The starting design is a 120-residue nanobody set against the helices and loops of a Hydrogenimonas beta-lactamase, whose sequence here may cover just one domain.

Target: MEEKQYTLDEAIELYENEKYEESLKALKQHKKNAEAQYYLGMIYYEGFGVEKDIETAKYWFKRASRQGSLDGEYMLLCCEGNTTSCCKA

Starting design: EVQLVESGGGVVQPGGSLRLSCAASNFPLRHLTMYWYRQAAGIERELIARIKSRGKTEYVDSVKGRFTISRDNSENTMYLQMNSLRAEDTGLYYCAKREGSRSDEPEFIWGQGTLVTVSS

Here is the predicted structure of the unmutated complex.
């Protein structure tokens, strides 16, 4: 069985290149990293390569937010129904 | 509903400059890959530039060095600065966002397009 180990940068690059299924696999190797948690949230929020799953997205955004991710906090608010906040940086 | 609105197109002489804007509504642009496409009359839309989630930019060879894509997260707006414009740059310019899908084909959300005409 061959499993490639991905750096965080490689995992995010896969996301940026729309290789979402592989990005998901790679990001899961970095589950404790706040930036990876943010991108995991985005994958489930948008449904990139997976079925859209807002509850799973909220889980990941919340974890990122707890580690100081402003992006995670912003997206968590979007998921919790604060739609006026979704359009601001 | 998610919306993209392009603006900034117009008529310009060869060698001139324009800055296009793509304002996003009802979703944040931050940390998404965003795209600029253009369409000349009678042909398919072509990708010309993209800005990746961490800000790295990529361009097709025909615009590299002349066009600069950027993003202002506080305004939720993406820009395309176009310098040294040429007649072959004439067309409708669209910004786009990839929509999530499990389908075999990628789906995009498009703006309405903004017209750029380069003529002497």
């Amino acid at each position: 069985m061959e499993e490639k180990q991905y750096t965080l940068d490689e995992a995010i690059e896969l996301y940026e290149n729309e290789k979402y299924e592989e990005s998901l696999k790679a990001l899961k190797q970095h589950k404790k990293n706040a930036e990876a948690q943010y991108y995991l949230g985005m994958i489930y929020y948008e449904g990139f390569g997976v079925e859209k799953d807002i509850e799973t997205a909220k889980y990941w955004f919340k974890r990122a937010s707890r580690q100081g991710s402003l992006d995670g906090e912003y997206m968590l608010l979007c998921c919790e129904g604060n739609t006026t906040s979704c359009c601001k940086a | 509903e998610v919306q993209l609105v392009e603006s900034g197109g117009g008529v310009v002489q060869p060698g001139g400059s324009l800055r296009l804007s793509c304002a996003a509504s009802n979703f944040p642009l931050r940390h998404l890959t965003m795209y600029w496409y253009r369409q000349a009359a009678g042909i398919e839309r072509e990708l010309i530039a993209r800005i990746k989630s961490r800000g790295k930019t990529e361009y097709v060879d025909s615009v590299k060095g002349r066009f600069t894509i950027s993003r202002d997260n506080s305004e939720n707006t993406m820009y395309l600065q176009m310098n040294s414009l040429r007649a072959e740059d004439t067309g409708l310019y669209y910004c786009a966002k990839r929509e999530g899908s499990r389908s075999d084909e990628p789906e995009f959300i498009w703006g309405q397009g903004t017209l750029v005409t380069v003529s002497s």

The binder's CDR1 lies across target Tyr38, Met42, Asp71 and Met75. CDR2 meets target Asp9, Glu16 and Tyr39, while CDR3 reaches the target loops bearing Glu18 and Val50. Numbering is sequential along each chain, and residues belong to the binder unless marked as the target's.

All structures and binding outcomes here are computed predictions, not measurements. Each round edits the best design so far, called the reference.

## Round 1: Pro28 and Arg102

Pro28 rests on target Met75 and Cys86, and Arg102 on target Val50 and Glu51. What follows from p.Pro28Ala with p.Arg102Asn?

Predicted affinity is about the same, so the start remains the reference. Ala28 keeps target Met75 and adds a backbone hydrogen bond to target Tyr45, while Asn102 retains target Glu51. Gains and losses may balance.

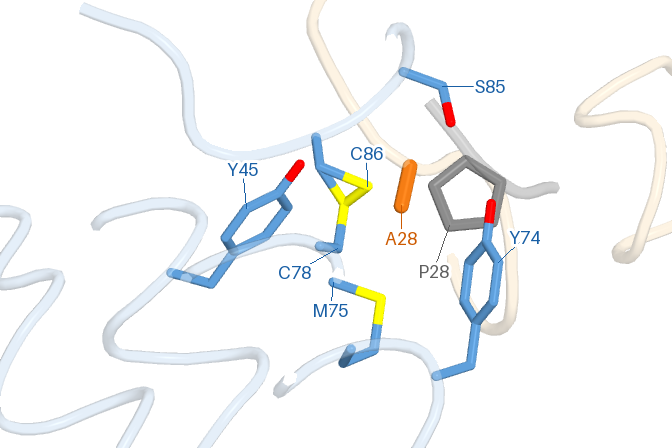
The p.Pro28Ala edit, with the old side chain gray, the new one orange, and target residues including Tyr45, Met75 and Cys86 blue. Here and below, any dashes link polar atoms that lie close in one sampled model; the text goes by what most predictions agree on, which may be fewer bonds.

## Round 2: Arg102

How does p.Arg102Phe fare, swapping the positive charge beside target Val50 and Glu51 for a ring?

It is expected to make little difference and is not kept. Phe102 touches the same pair, suggesting that the charge is dispensable.

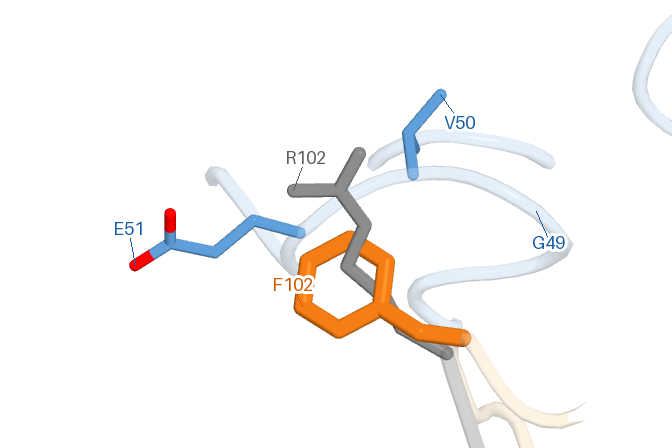
The p.Arg102Phe edit beside target Gly49, Val50 and Glu51.

## Round 3: Arg54

In CDR2, Arg54 forms salt bridges with target Asp9 and Glu16 and leans on target Ile12. What does p.Arg54Trp do?

It is predicted to impair binding. Trp54 lies against target Tyr39 and hydrogen-bonds to it, which probably cannot repay the lost charge pairing.

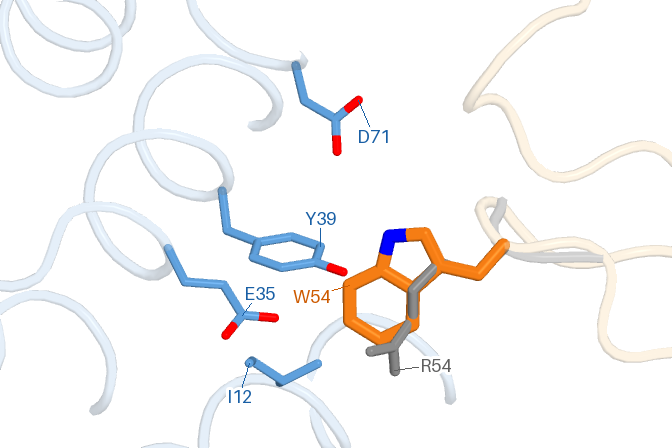
The p.Arg54Trp edit near target Ile12, Glu35 and Tyr39, with the old binder overlaid on the new pose.

## Round 4: Ser53

Neighboring Ser53 hydrogen-bonds to target Glu16 and Tyr39. What happens when p.Ser53Arg lengthens it?

Predicted affinity increases greatly, and this becomes the reference. Arg53 forms a salt bridge with target Asp71 and both contacts and hydrogen-bonds to target Tyr38 and Tyr39. The pose shifts, bringing Phe27 and His31 onto target Met75. Arginine's reach and charge likely suit this aromatic, acidic patch.

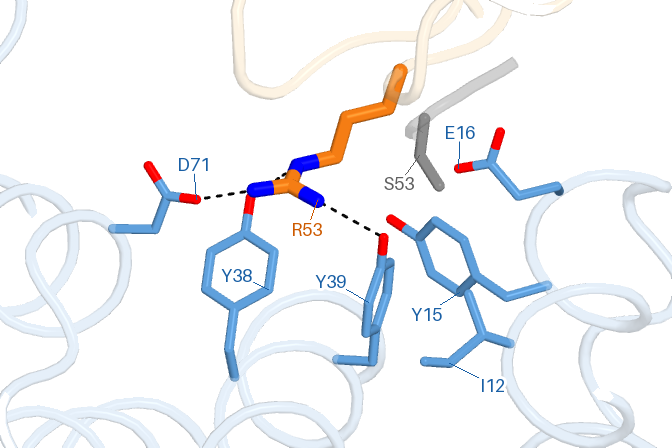
The p.Ser53Arg edit among target Glu16, Tyr38, Tyr39 and Asp71.

## Round 5: Tyr35

Tyr35 of CDR1 lies against target Glu18 and hydrogen-bonds to it. What is the effect of p.Tyr35Ala?

The edit is expected to hurt. Ala35 makes no lasting target contact, presumably because it is too short.

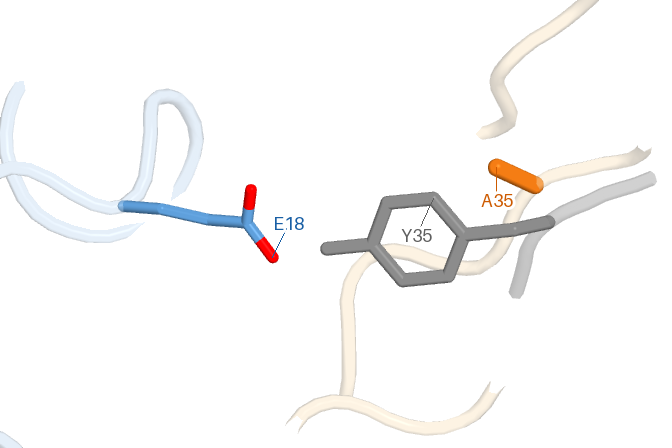
The p.Tyr35Ala edit with target Glu18.

## Round 6: Arg98

Arg98 of CDR3 rests on target Glu18 and Tyr20, forming a salt bridge with the former. How does p.Arg98Val compare?

Predicted affinity decreases sharply. Val98 still touches both, so the missing salt bridge is a likely cause. Phe27 also loses contacts, and Asp104 comes near the like-charged target Glu21.

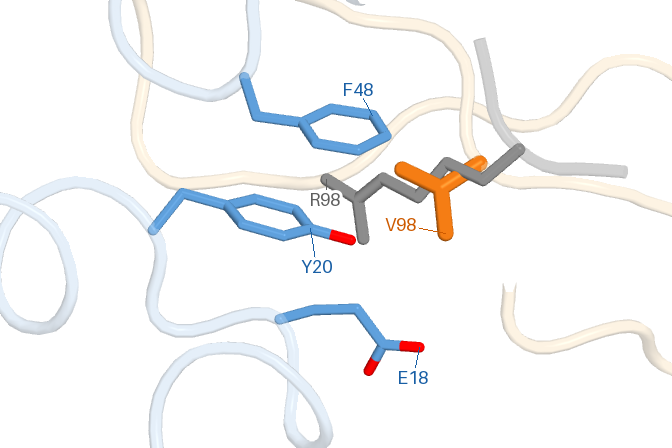
The p.Arg98Val edit near target Glu18, Tyr20 and Phe48.

## Round 7: His31

In CDR1, His31 hydrogen-bonds to target Tyr38 and touches target Asp71 and Met75. What comes of p.His31Leu?

It is predicted to improve binding and is carried forward. Leu31 sits against target Asp71, Tyr74 and Met75, and Arg54 regains a salt bridge to target Glu16. Nonpolar packing may outweigh the hydrogen bonds to target Tyr38 that positions 31 and 53 give up.

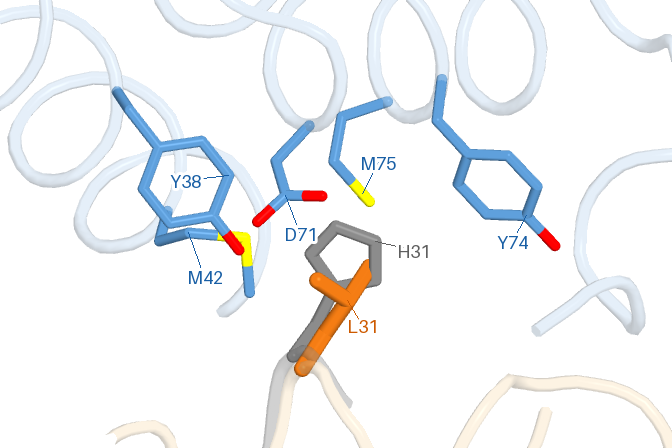
The p.His31Leu edit among target Tyr38, Asp71, Tyr74 and Met75.

## Round 8: Ser103

Ser103 of CDR3 hydrogen-bonds to target Glu21 and the backbone of target Glu18 and Tyr20. What does p.Ser103Trp bring?

Predicted affinity decreases. Trp103 finds no steady partner, and its bulk probably cannot fit where serine's small hydroxyl does.

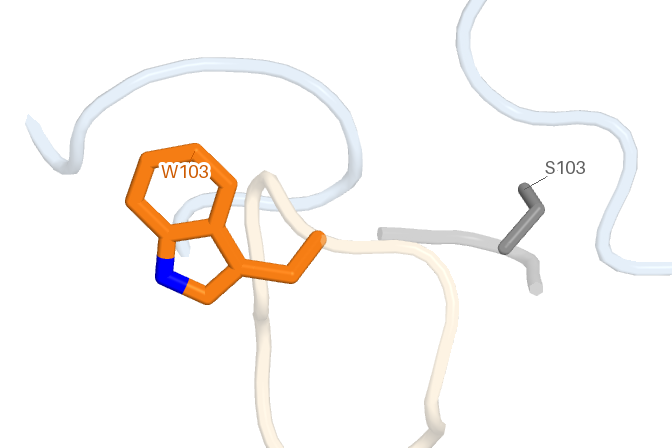
The p.Ser103Trp edit, with the old binder overlaid on the new pose and no target residue near enough to draw.

## Round 9: Leu32

Leu32 of CDR1 now only grazes target Glu46. Does p.Leu32Thr change anything?

It is expected to hurt badly. Thr32 has no stable target contact, and Ser103 loses hydrogen bonds, although Arg53 gains a salt bridge to target Glu35. The local contacts do not explain so large an effect; leucine may support the loop's shape.

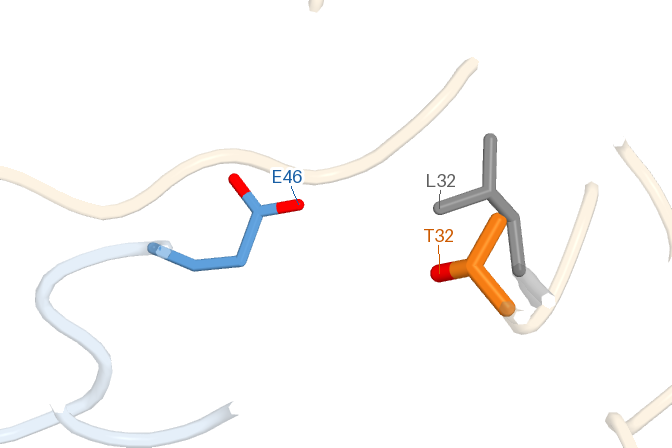
The p.Leu32Thr edit with target Glu46.

## Round 10: Asn26 and Arg102

Asn26 of CDR1 brushes target Cys86, and Arg102 skims target Glu21 and Gly49. What about p.Asn26Gly with p.Arg102Tyr?

The pair is predicted to impair binding severely. Gly26 makes a backbone hydrogen bond with target Cys86, and Tyr102 meets target Val50 and Glu51. However, Arg54 loses its salt bridge to target Glu16, and Ser103 loses hydrogen bonds. Glycine might loosen CDR1, but neither edit is tested alone.

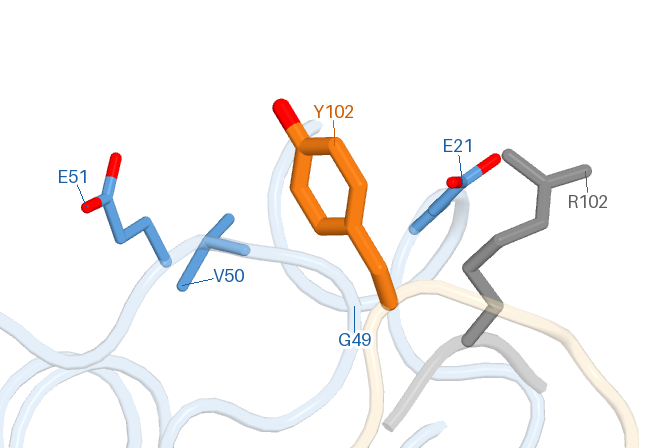
The p.Arg102Tyr edit near target Glu21, Val50 and Glu51.

## Round 11: Tyr35

What if p.Tyr35Arg puts a positive charge in place of the tyrosine that hydrogen-bonds to target Glu18?

Predicted affinity decreases. Arg35 forms a salt bridge with that glutamate, but Arg50 loses its own, so the arginines may compete. Together with the alanine result, this suggests that a large, neutral hydrogen-bond donor fits here.

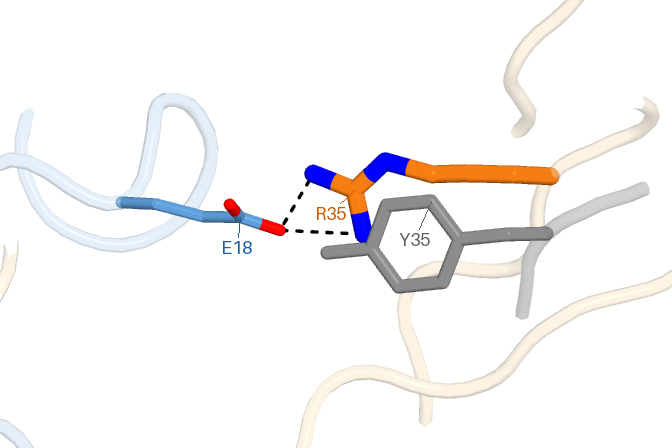
The p.Tyr35Arg edit with target Glu18.

## Round 12: Asn26 and Lys52

Asn26 lightly touches target Cys86, while Lys52 of CDR2 rests on target Glu16 and hydrogen-bonds to target Asn17. How do p.Asn26Tyr and p.Lys52Thr fare?

Together they are expected to help, and both enter the reference. Tyr26 only brushes target Cys86 and Lys88, while Thr52 hydrogen-bonds to target Glu16. Arg50 gains a hydrogen bond to that residue's backbone, and Arg53 and Arg54 gain salt bridges to target Glu35 and Asp9, respectively. A closer CDR2 fit may outweigh hydrogen bonds lost by Ser101 and Ser103, though the credit cannot be divided between the edits.

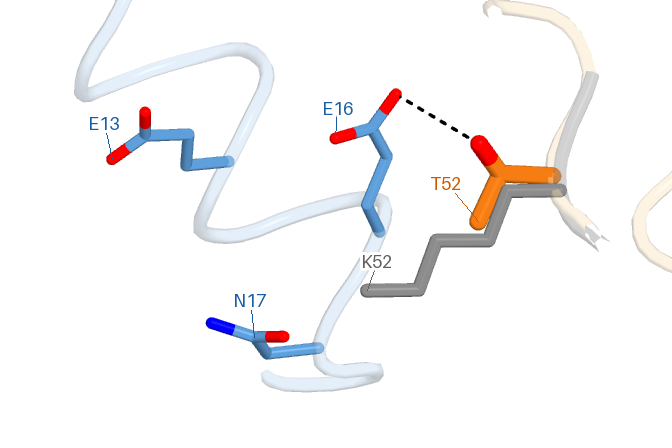
The p.Lys52Thr edit beside target Glu13, Glu16 and Asn17.

## Round 13: Arg102

Arg102 now has only glancing contact with target Val50 and Glu51. What does p.Arg102Lys do?

Predicted affinity holds roughly steady, and the reference stands. Lys102 makes no persistent contact, consistent with a peripheral position.

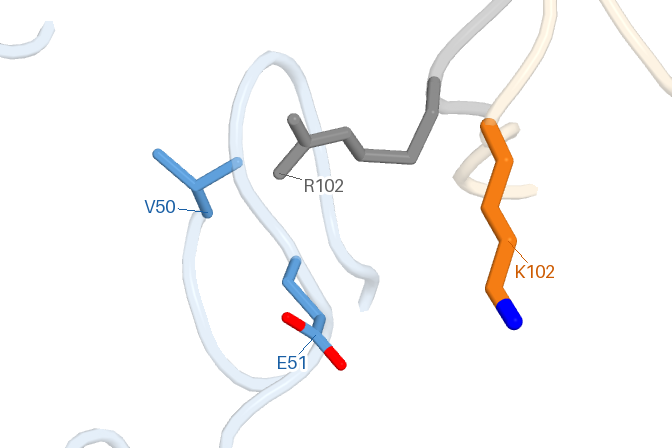
The p.Arg102Lys edit near target Val50 and Glu51.

## Round 14: Tyr26 and Leu31

Tyr26 grazes target Cys86 and Lys88, and Leu31 lies on target Asp71, Tyr74 and Met75. What results from p.Tyr26Val with p.Leu31Gly?

A large decrease in affinity is predicted. Val26 skims target Cys87, Gly31 scarcely reaches target Tyr15, Tyr38 and Met42, and Phe27 leaves target Met75 and Cys86. Lost nonpolar packing is a plausible cause, though the edits are not separated.

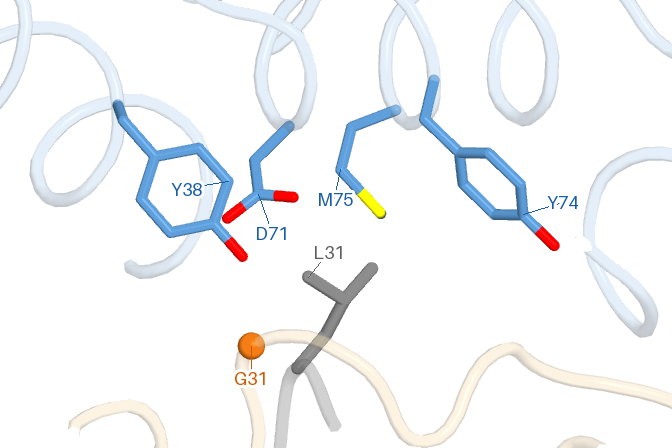
The p.Leu31Gly edit among target Tyr38, Asp71, Tyr74 and Met75.

## Round 15: Tyr26 and Arg54

Tyr26 sits loosely by target Cys86 and Lys88, while Arg54 pairs with target Asp9 and Glu16. How do p.Tyr26Gln and p.Arg54Ile compare?

They are expected to hurt considerably. Gln26 hydrogen-bonds to target Ser85, Ile54 merely rests on target Glu16, and Arg53 loses its packing against target Tyr39. The missing salt bridges probably matter, as with Trp54, but Gln26 may contribute.

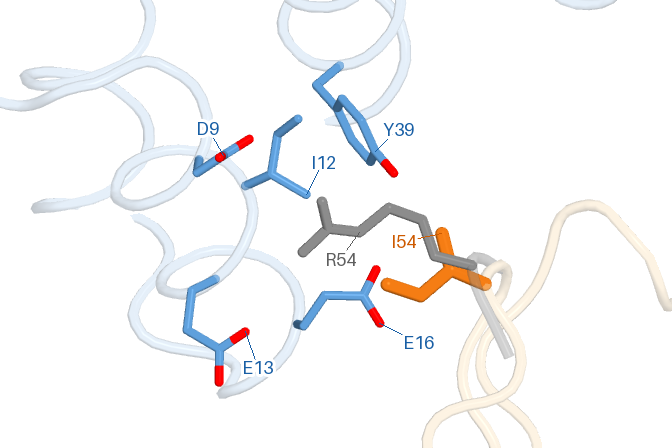
The p.Arg54Ile edit near target Asp9, Ile12 and Glu16.

## Round 16: Tyr26

What happens when p.Tyr26Ser alone removes the ring that brushes target Cys86 and Lys88?

Predicted binding is essentially unchanged, so Tyr26 stays. Ser26 just reaches target Cys87, and Arg98 loses contact with target Phe48. The ring appears to add little.

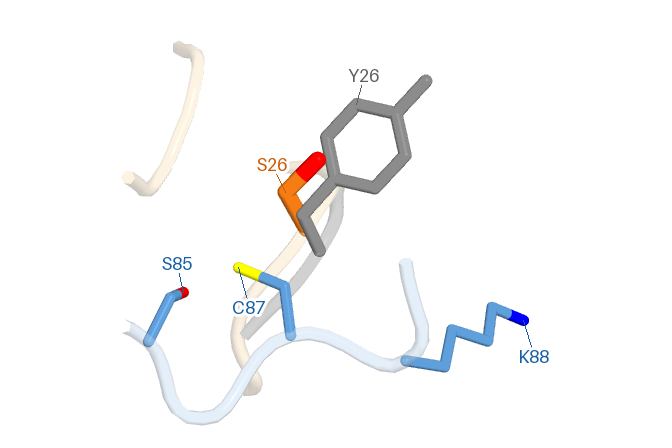
The p.Tyr26Ser edit beside target Ser85, Cys87 and Lys88.

## What the predictions favor

The best design comes from round 12 and carries p.Asn26Tyr, p.His31Leu, p.Lys52Thr and p.Ser53Arg. Its predicted binding is far better than the start's, and its interface is modelled with confidence.

Final design: EVQLVESGGGVVQPGGSLRLSCAASYFPLRLLTMYWYRQAAGIERELIARITRRGKTEYVDSVKGRFTISRDNSENTMYLQMNSLRAEDTGLYYCAKREGSRSDEPEFIWGQGTLVTVSS

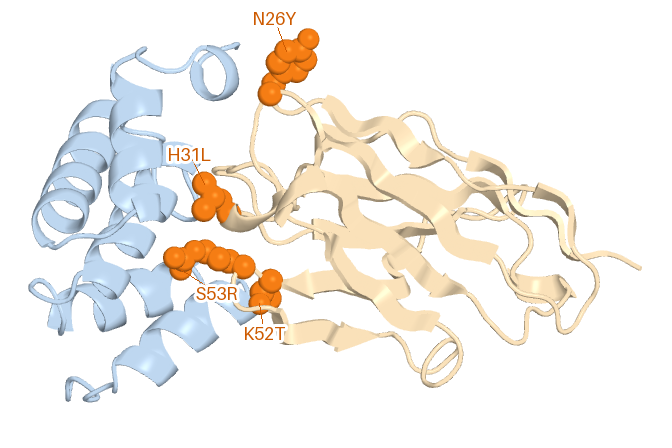
The whole final complex, with the target pale blue, the binder pale orange, and side chains that differ from the start as orange spheres.

The predictions favor long, positive side chains facing this target's acids: Arg53 at target Glu35 and Asp71, Arg54 at target Asp9 and Glu16, and Arg98 at target Glu18. Arg30, Arg50 and Lys97 also form salt bridges but are untested. Neutral hydrogen-bond donors accompany these charges, with Tyr35 at target Glu18 and, less certainly, Thr52 at target Glu16.

Around target Tyr74 and Met75, they favor nonpolar packing, supplied by Leu31 and Phe27. They also prefer leucine to threonine at position 32 and serine to tryptophan at 103. Positions 26 and 102 tolerate the single edits tried, though several paired edits involving them fare poorly.

The changes to avoid are replacing salt-bridging arginines with nonpolar residues, crowding another arginine onto target Glu18 and, tentatively, introducing glycine into CDR1.